The target is a hemerythrin-like domain-containing protein from Rhodospirillales.

Target sequence: MPVLQWDDGLNVGVGFMDADHVVAAEQINGLADAADAAQRASLLAAFIDHCRHHFAREEGLMEKTGFFALGCHRGEHQRVLSELADVQAKLAAGESVDSYFRDDLPNWLMIHRNTMDAITAEFARSAGYTE

Starting nanobody, numbered sequentially rather than by an antibody scheme: QWQLVESGGGLVQAGGSLRLSCTASGFTFIIDYMGWYRQTAGNEREWVAFIDYDGKKKYADSVKGRFTISRDNAKNTVYLQMNSLKPEDTAVYYCAALVFRSGPFLALFMYWGQGTPVTVSS

The predicted pose of the binder on its target:
């Protein structure tokens, strides 16, 4: 059972953001359903890498369009990357992280998308961004 | 319950001026940004101007030099002074308020007014 079901109603209206969010949702579902710690560790490394690339593209959009809350949005990106690194260390140490991947991370993605990403995308479109 | 109430819209000749205001009430927290968007029929809303709590301002290129945003934090009111108006400024103008909310992580919430129509005749 996927912890996230992505559909068109969740798109924010910026093509690369929407595509990256679909990939992120699929990766979170894989992390939640991982068969063992080794598979979960591999999937987590891939997810962190995806997040780094995705956040860099979003932050570039914010810089290009002059988004007024760039600093706070970038700050939340740094916070979640630090959180993921901490979880990665816990996983490597054999600690239980199942609730993080089944509850905390999916909730973060949905609220972050529904608030900061949606406002970022809406601002970008209103400032003339078409991609 | 919160409200954003715009006023000051109307009909004006090209080259004229209007002053829009928007008062926020019922917010129990600081409003981090206040500003204005505008929308013409059949189009997405277009960003116009924003001002943060400390008075730092940003403007869309299409209005720089003609429009001035200001706010009165004691009254939770944002103003848009619109000078040298052009027919392409015709739109419904929407007040926006943005609030950071802290919890397990930071989120940014956007609140909208009902809109005030502005018509600039040639």
């Amino acid at each position: 059972m996927p912890v996230l079901q992505w559909d068109d109603g969740l798109n924010v209206g910026v093509g690369f953001m929407d595509a990256d969010h679909v990939v992120a949702a699929e990766q979170i579902n894989g992390l939640a359903d991982a068969a063992d710690a080794a598979q979960r560790a591999s999937l987590l490394a891939a997810f962190i890498d995806h997040c780094r690339h995705h956040f860099a593209r979003e932050e570039g959009l914010m810089e290009k369009t002059g988004f007024f809350a760039l600093g706070c949005h970038r700050g939340e990106h740094q916070r979640v990357l630090s959180e993921l690194a901490d979880v990665q260390a816990k996983l490597a140490a054999g600690e239980s992280v199942d609730s993080y991947f089944r509850d905390d991370l999916p909730n973060w993605l949905m609220i972050h998308r529904n608030t900061m990403d949606a406002i970022t995308a809406e601002f970008a479109r209103s400032a003339g961004y078409t991609e | 319950q919160w409200q954003l109430v715009e006023s000051g819209g109307g009909l004006v000749q090209a080259g004229g001026s209007l002053r829009l205001s928007c008062t926020a009430s019922g917010f129990t927290f600081i409003i981090d940004y206040m500003g204005w968007y505008r929308q013409t029929a059949g189009n997405e809303r277009e960003w116009v101007a924003f001002i943060d709590y400390d008075g730092k301002k940003k403007y869309a290129d299409s209005v720089k030099g003609r429009f001035t945003i200001s706010r009165d934090n004691a009254k939770n009111t944002v103003y848009l002074q619109m000078n040298s108006l052009k027919p392409e400024d015709t739109a419904v103008y929407y007040c926006a308020a943005l609030v950071f909310r802290s919890g397990p992580f930071l989120a940014l919430f956007m609140y909208w007014g009902q809109g005030t129509p502005v018509t600039v005749s040639s």

None of these binders has been made or tested; their structures and binding effects are all predictions.

Suppose the first trial introduces F105→N in the binder's CDR3 loop. What happens to binding?

Result: Predicted binding decreases, and the starting design stays. Binder F105 rests against target W108 and I111, whereas the asparagine variant cannot be placed reliably on the target. A small polar amide is probably a poor partner for those greasy side chains.

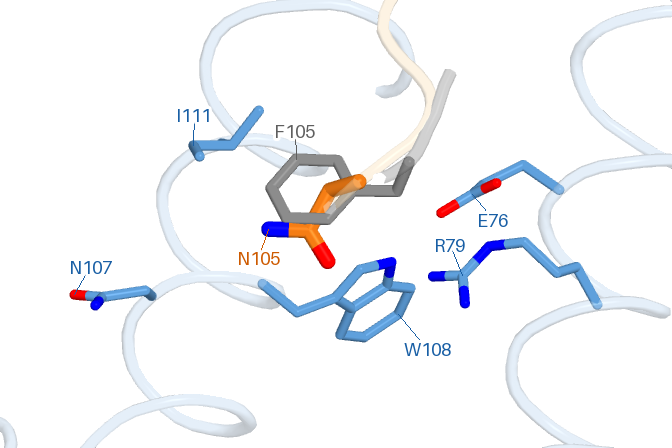
F105→N near target W108 and I111, with the old side chain in gray, the new one in orange and target residues in blue. Throughout, dashed lines are the polar contacts of just the one model drawn; the text counts only contacts that most of the models share.

Would the A107→F variant, also in CDR3, bind better or worse than the best design so far?

Result: Worse, by prediction, so alanine stays. Binder A107 lies against target T115, and with phenylalanine no dependable bound structure emerges. The site may have room for a methyl group but not for a whole ring.

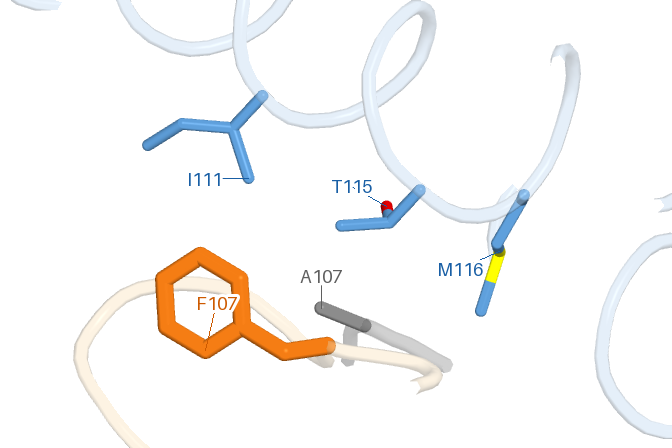
A107→F beside target I111, T115 and M116.

Does a variant combining L98→W, L106→E and F109→W in CDR3 bind more tightly?

Result: No, it is predicted to bind far less tightly, and the edits are dropped. Beforehand, binder L98 touches target F68 and binder F109 touches target T115. Binder L106 meets target M116 and E76, with a backbone hydrogen bond to the latter. The variant's placement is uncertain. A glutamate could be repelled by target E76, and the tryptophans could crowd their neighbors, but this trial cannot separate those effects.

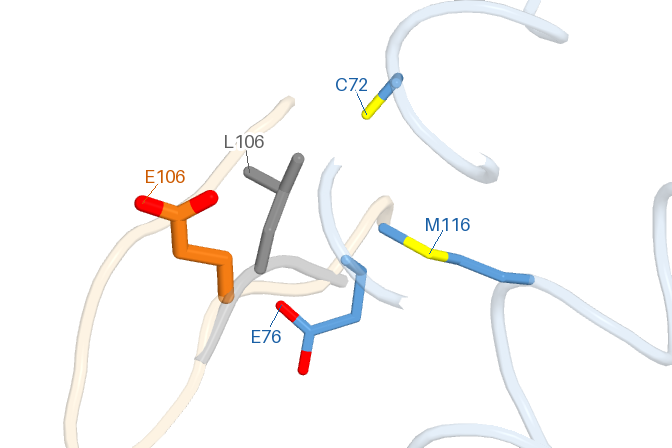
L106→E with target C72, E76 and M116.

Would Y33→D in CDR1 help or hurt the interaction?

Result: It hurts the modelled interaction badly, and tyrosine is kept. Binder Y33 covers F68 and A69 in a target loop and hydrogen-bonds to the backbone of that F68. The aspartate variant yields no trustworthy arrangement. Being short and charged, aspartate presumably supplies neither the reach nor the broad packing surface of tyrosine.

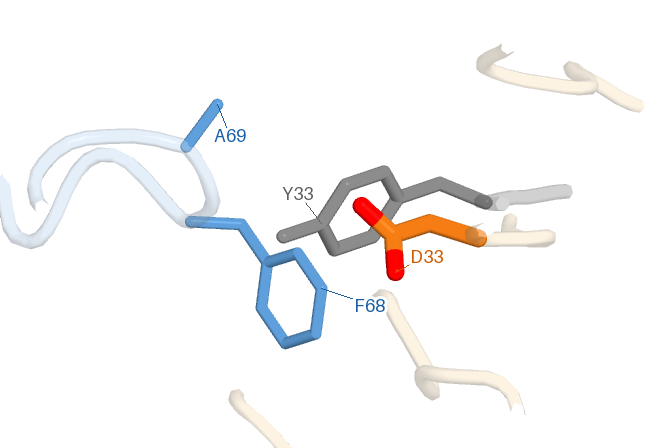
Y33→D next to target F68 and A69.

Is the CDR3 variant L106→I predicted to bind more strongly?

Result: No, it appears comparable, so leucine remains. Isoleucine keeps the backbone hydrogen bond to target E76 and the packing against target E76 and M116, although binder F100 loses touch with M116. The position seems to accept either shape of this medium-sized hydrophobic side chain.

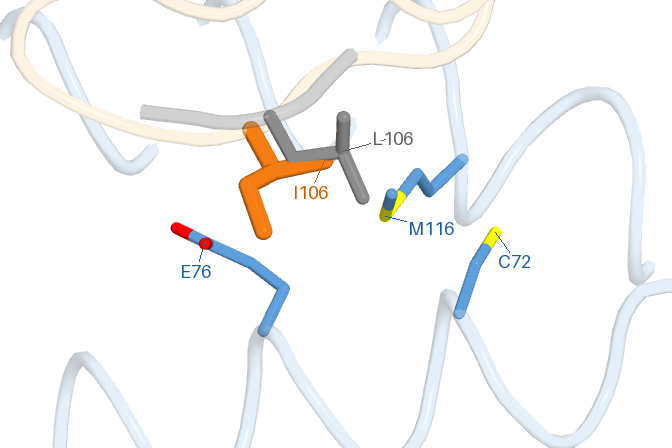
L106→I alongside target C72, E76 and M116.

Say we introduce L98→F in CDR3. What happens to binding?

Result: Predicted binding increases greatly, and this becomes the best design so far. Where leucine meets only target F68, phenylalanine also reaches target I119. An aromatic ring plausibly fits well between these hydrophobic residues, though a new contact need not be the cause of a gain.

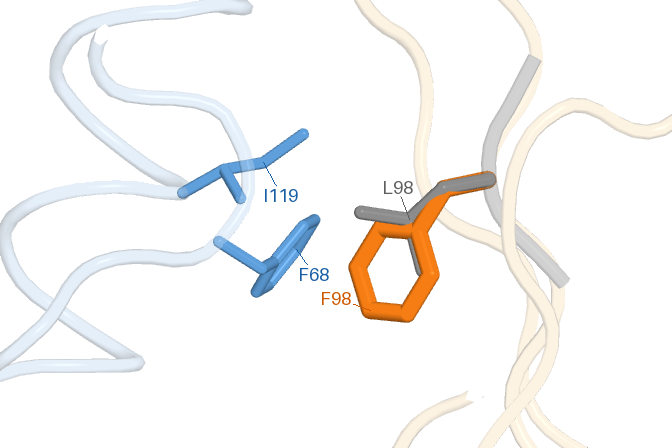
L98→F with target F68 and I119.

Would L108→T in CDR3 bind better or worse than the best design so far, which now carries F98?

Result: Far worse in the prediction, so leucine stays. Binder L108 nestles against M116 and I119 on a target helix, and the threonine variant has no convincing bound position. Threonine is shorter and brings a hydroxyl group, which probably makes it a poor cover for this nonpolar surface.

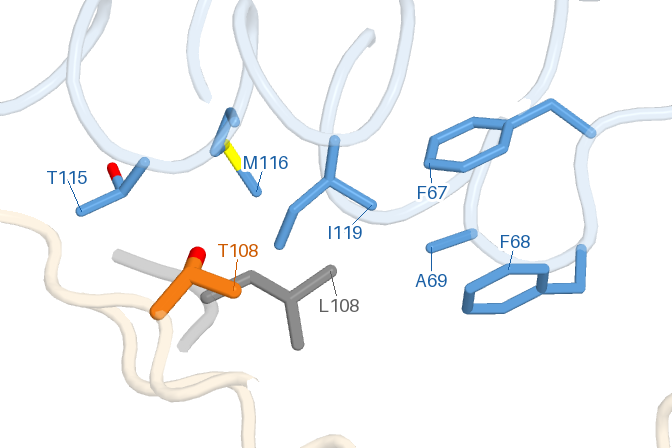
L108→T among target residues including F67, A69, M116 and I119.

Does combining F50→M in CDR2 with F98→L and F105→V in CDR3 give tighter binding?

Result: No, computed binding is less tight, and none of the edits is kept. Binder M50 holds on to target F68 but gives up target F123. Binder L98 still reaches target F68 and I119 here, and binder V105 still meets target W108 and I111. Elsewhere, binder W47 stops packing against target S126, while new contacts include a backbone hydrogen bond between binder P104 and target R79. Giving up aromatic surface may be costly, but no single edit can be blamed.

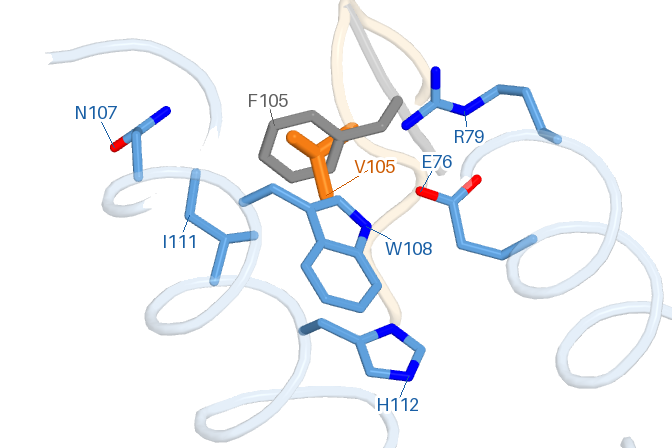
F105→V near target R79, W108, I111 and H112.

Would F98→V on its own help or hurt?

Result: Neither, really: predicted binding is about the same, and F98 stays. Valine touches target F68 but not I119. Binder F100 and L106 lose target M116 and binder L108 loses target I119, while binder K58 gains target F68 and binder L106 gains packing against target E76. Reaching I119 from position 98 therefore seems dispensable, and the contacts do not explain why valine matches phenylalanine when leucine falls short.

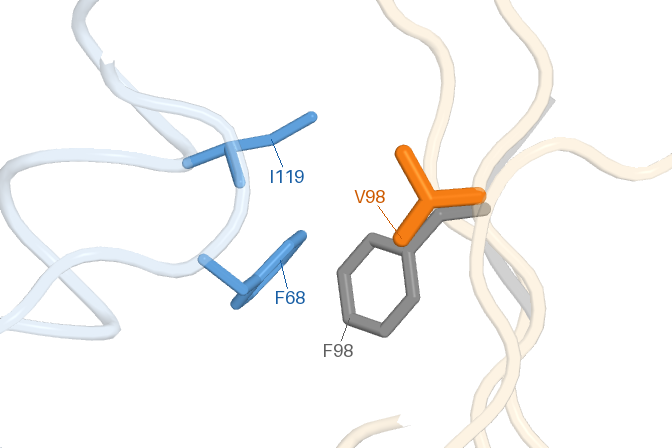
F98→V beside target F68 and I119.

Is the CDR3 variant R101→I predicted to bind more strongly?

Result: Yes, it appears to bind more strongly, and I101 joins F98 in the best design so far. Neither arginine nor isoleucine makes lasting contact with the target, so the contacts offer no explanation. An effect on the loop's shape or charge is possible.

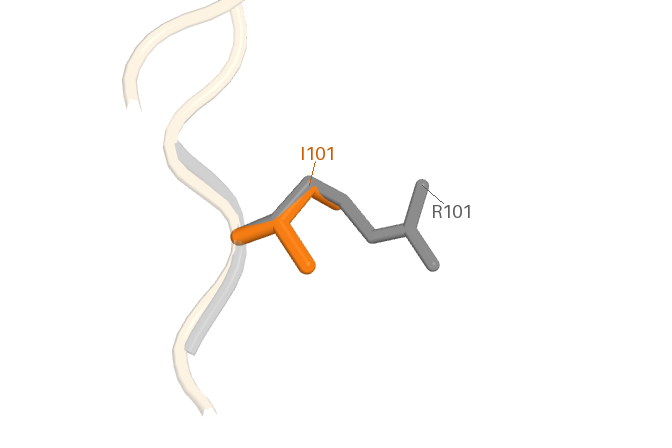
R101→I, with no target residue near enough to be drawn.

Suppose the next edit is M110→Q in CDR3. What happens to binding?

Result: Binding is expected to decrease, so methionine stays. Both side chains touch target I119, but glutamine offers it a polar amide. The binder's framework also loses contacts: Y37 gives up its hydrogen bond to target E122 and its packing against target S126, and W47 loses its backbone hydrogen bond with that serine. The edit may subtly change how the nanobody sits.

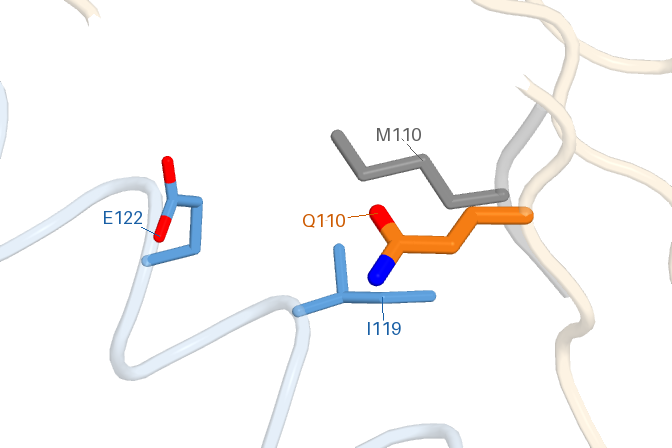
M110→Q next to target I119 and E122.

Would a variant with L106→I, L108→V and M110→F, all in CDR3, bind better or worse?

Result: Far worse, as computed, and it is set aside. The original side chains together cover target M116 and I119, and the variant cannot be positioned with any certainty. Since L106→I alone is tolerated in an earlier design, suspicion falls on the other edits or on the combination. All the replacements are hydrophobic, which suggests that shape matters here too.

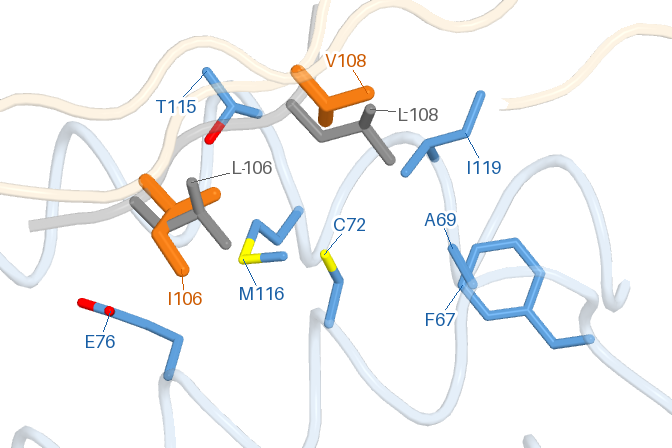
L108→V and L106→I with target residues including C72, E76, M116 and I119.

Does a variant with F50→M and K58→W in CDR2, plus F98→I in CDR3, bind more tightly?

Result: No, it is modelled as binding much less tightly and is not kept. Binder positions 50 and 98 lose target F123 and I119, respectively. Binder position 58 trades a hydrogen bond to the backbone of target G66 for contact with target F68, which all the new side chains now touch. Binder L108 gains target C72, but binder Y37 and W47 let go of target S126. Gathering around F68 seems a poor exchange for the broader grip, though each edit's share is unknown.

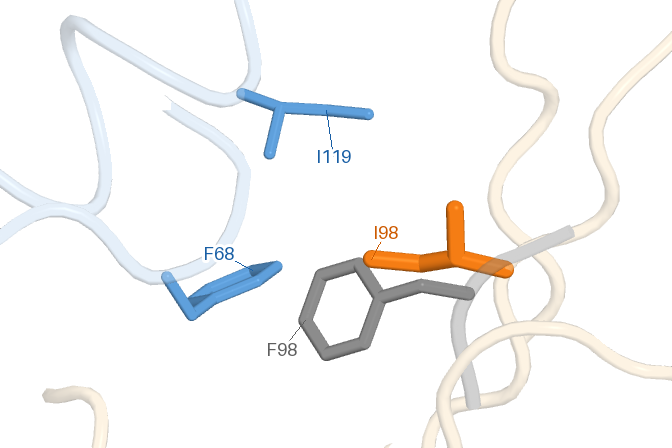
F98→I near target F68 and I119.

Would L108→F in CDR3 help or hurt the interaction?

Result: It hurts predicted binding severely, and leucine remains. The ring keeps target M116 and I119 and adds target F67 and A69. However, binder Y37 parts from target E122, and binder F100 from target M116. The larger side chain may wedge other parts of the interface apart, so touching more residues need not mean fitting better.

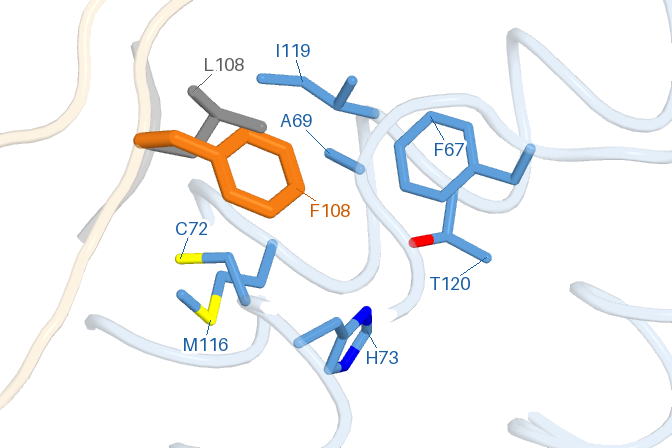
L108→F among target F67, A69, M116, I119 and their neighbors.

Is a variant with F100→V, S102→R and F105→I in CDR3 predicted to bind more strongly?

Result: Yes, it appears stronger, and all three edits enter the best design so far. Binder V100 keeps target C72 but not M116, and binder I105 keeps target W108 and I111. Binder R102, like the serine before it, has no persistent partner. Nearby, binder P104 gains a backbone hydrogen bond to target R79, and binder L106 gains packing against target E76. The loop may settle more comfortably, but the credit belongs to the edits as a group.

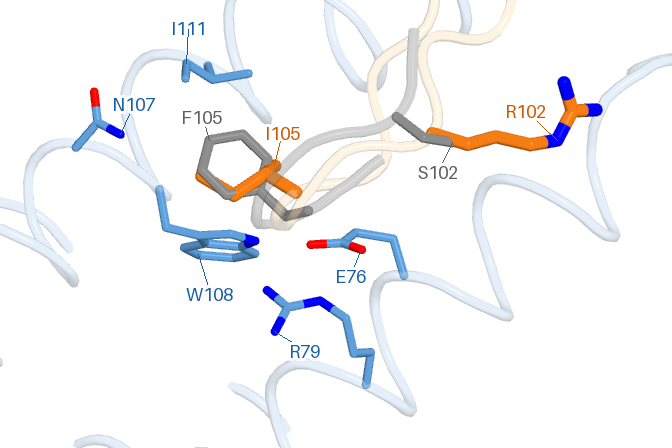
F105→I and S102→R, with target residues including E76, R79, W108 and I111.

Now say we introduce L108→H in CDR3. What happens to binding?

Result: Predicted binding decreases sharply, so the edit is dropped. Histidine keeps target M116, picks up target C72 and H73 and makes a backbone hydrogen bond to target T115, but it leaves target I119. The backbone hydrogen bonds from binder P104 and L106 to target R79 and E76 disappear, as does the contact of binder F50 with target F123. A polar ring apparently reseats the loop, at a cost that new contacts with target F68 and A69 do not repay.

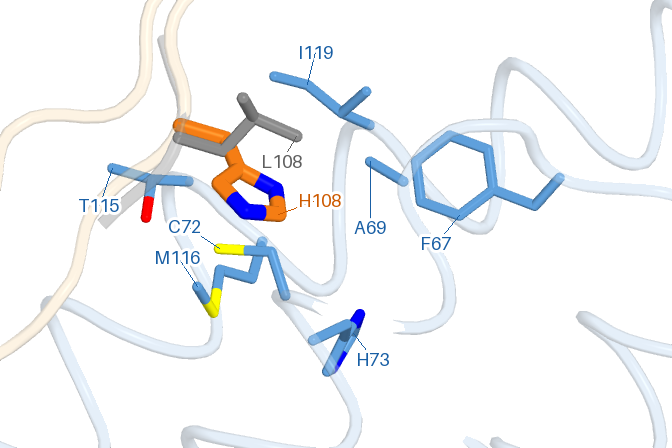
L108→H near target C72, H73, T115, M116 and I119.

Would F50→Y in CDR2, with P104→E and L106→F in CDR3, bind better or worse than the best design so far?

Result: Far worse, by prediction, and the edits are not carried forward. Binder Y50 preserves the contacts with target F68 and F123. Binder E104 loses proline's backbone hydrogen bond to target R79. Binder F106 still meets target E76 and M116 but loses target C72 and the backbone hydrogen bond to E76, and binder I105 slips off target W108. The losses cluster in CDR3, suggesting a disturbed loop, although no edit is isolated.

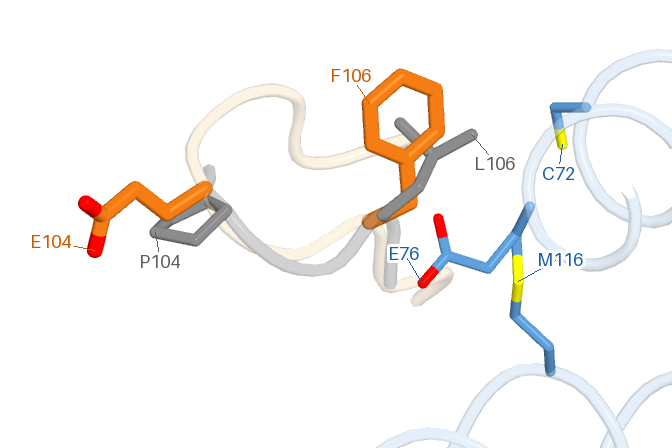
L106→F and P104→E with target C72, E76 and M116.

The best design of the series carries L98→F, F100→V, R101→I, S102→R and F105→I. It is predicted to bind far better than the starting nanobody, and its interface is modelled with confidence.

Final sequence: QWQLVESGGGLVQAGGSLRLSCTASGFTFIIDYMGWYRQTAGNEREWVAFIDYDGKKKYADSVKGRFTISRDNAKNTVYLQMNSLKPEDTAVYYCAAFVVIRGPILALFMYWGQGTPVTVSS

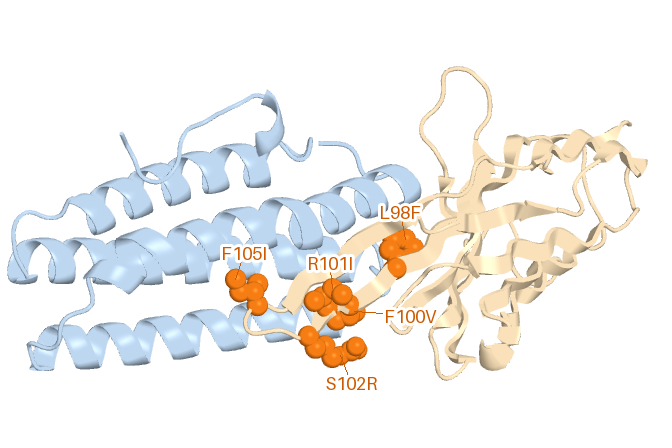
The whole final complex, with the target in pale blue, the binder in pale orange and the side chains that differ from the start as orange spheres.

So what does this target want from a binder? The predictions favor closely fitted hydrophobic side chains over target F68, M116 and I119. Binder position 108 looks especially demanding: leucine far outranks threonine, phenylalanine and histidine. Around it, the predictions favor leucine or isoleucine at 106, alanine over phenylalanine at 107, and methionine over glutamine at 110. Facing target F68, they favor binder Y33 and either phenylalanine or valine at 98, with F50 bridging to target F123. Target W108 and I111 appear to suit a hydrophobic residue at binder position 105, such as phenylalanine or isoleucine.

Around that core, the favored design has backbone hydrogen bonds from binder P104 and L106 to target R79 and E76, and framework hydrogen bonds from binder Y37 and W47 to target E122 and S126. It also carries isoleucine at 101, for reasons the contacts do not reveal. The predictions argue against polar or charged replacements at the hydrophobic contacts, against extra bulk at binder positions 107 and 108, and against edits that gain local contacts while loosening the surrounding hydrogen bonds.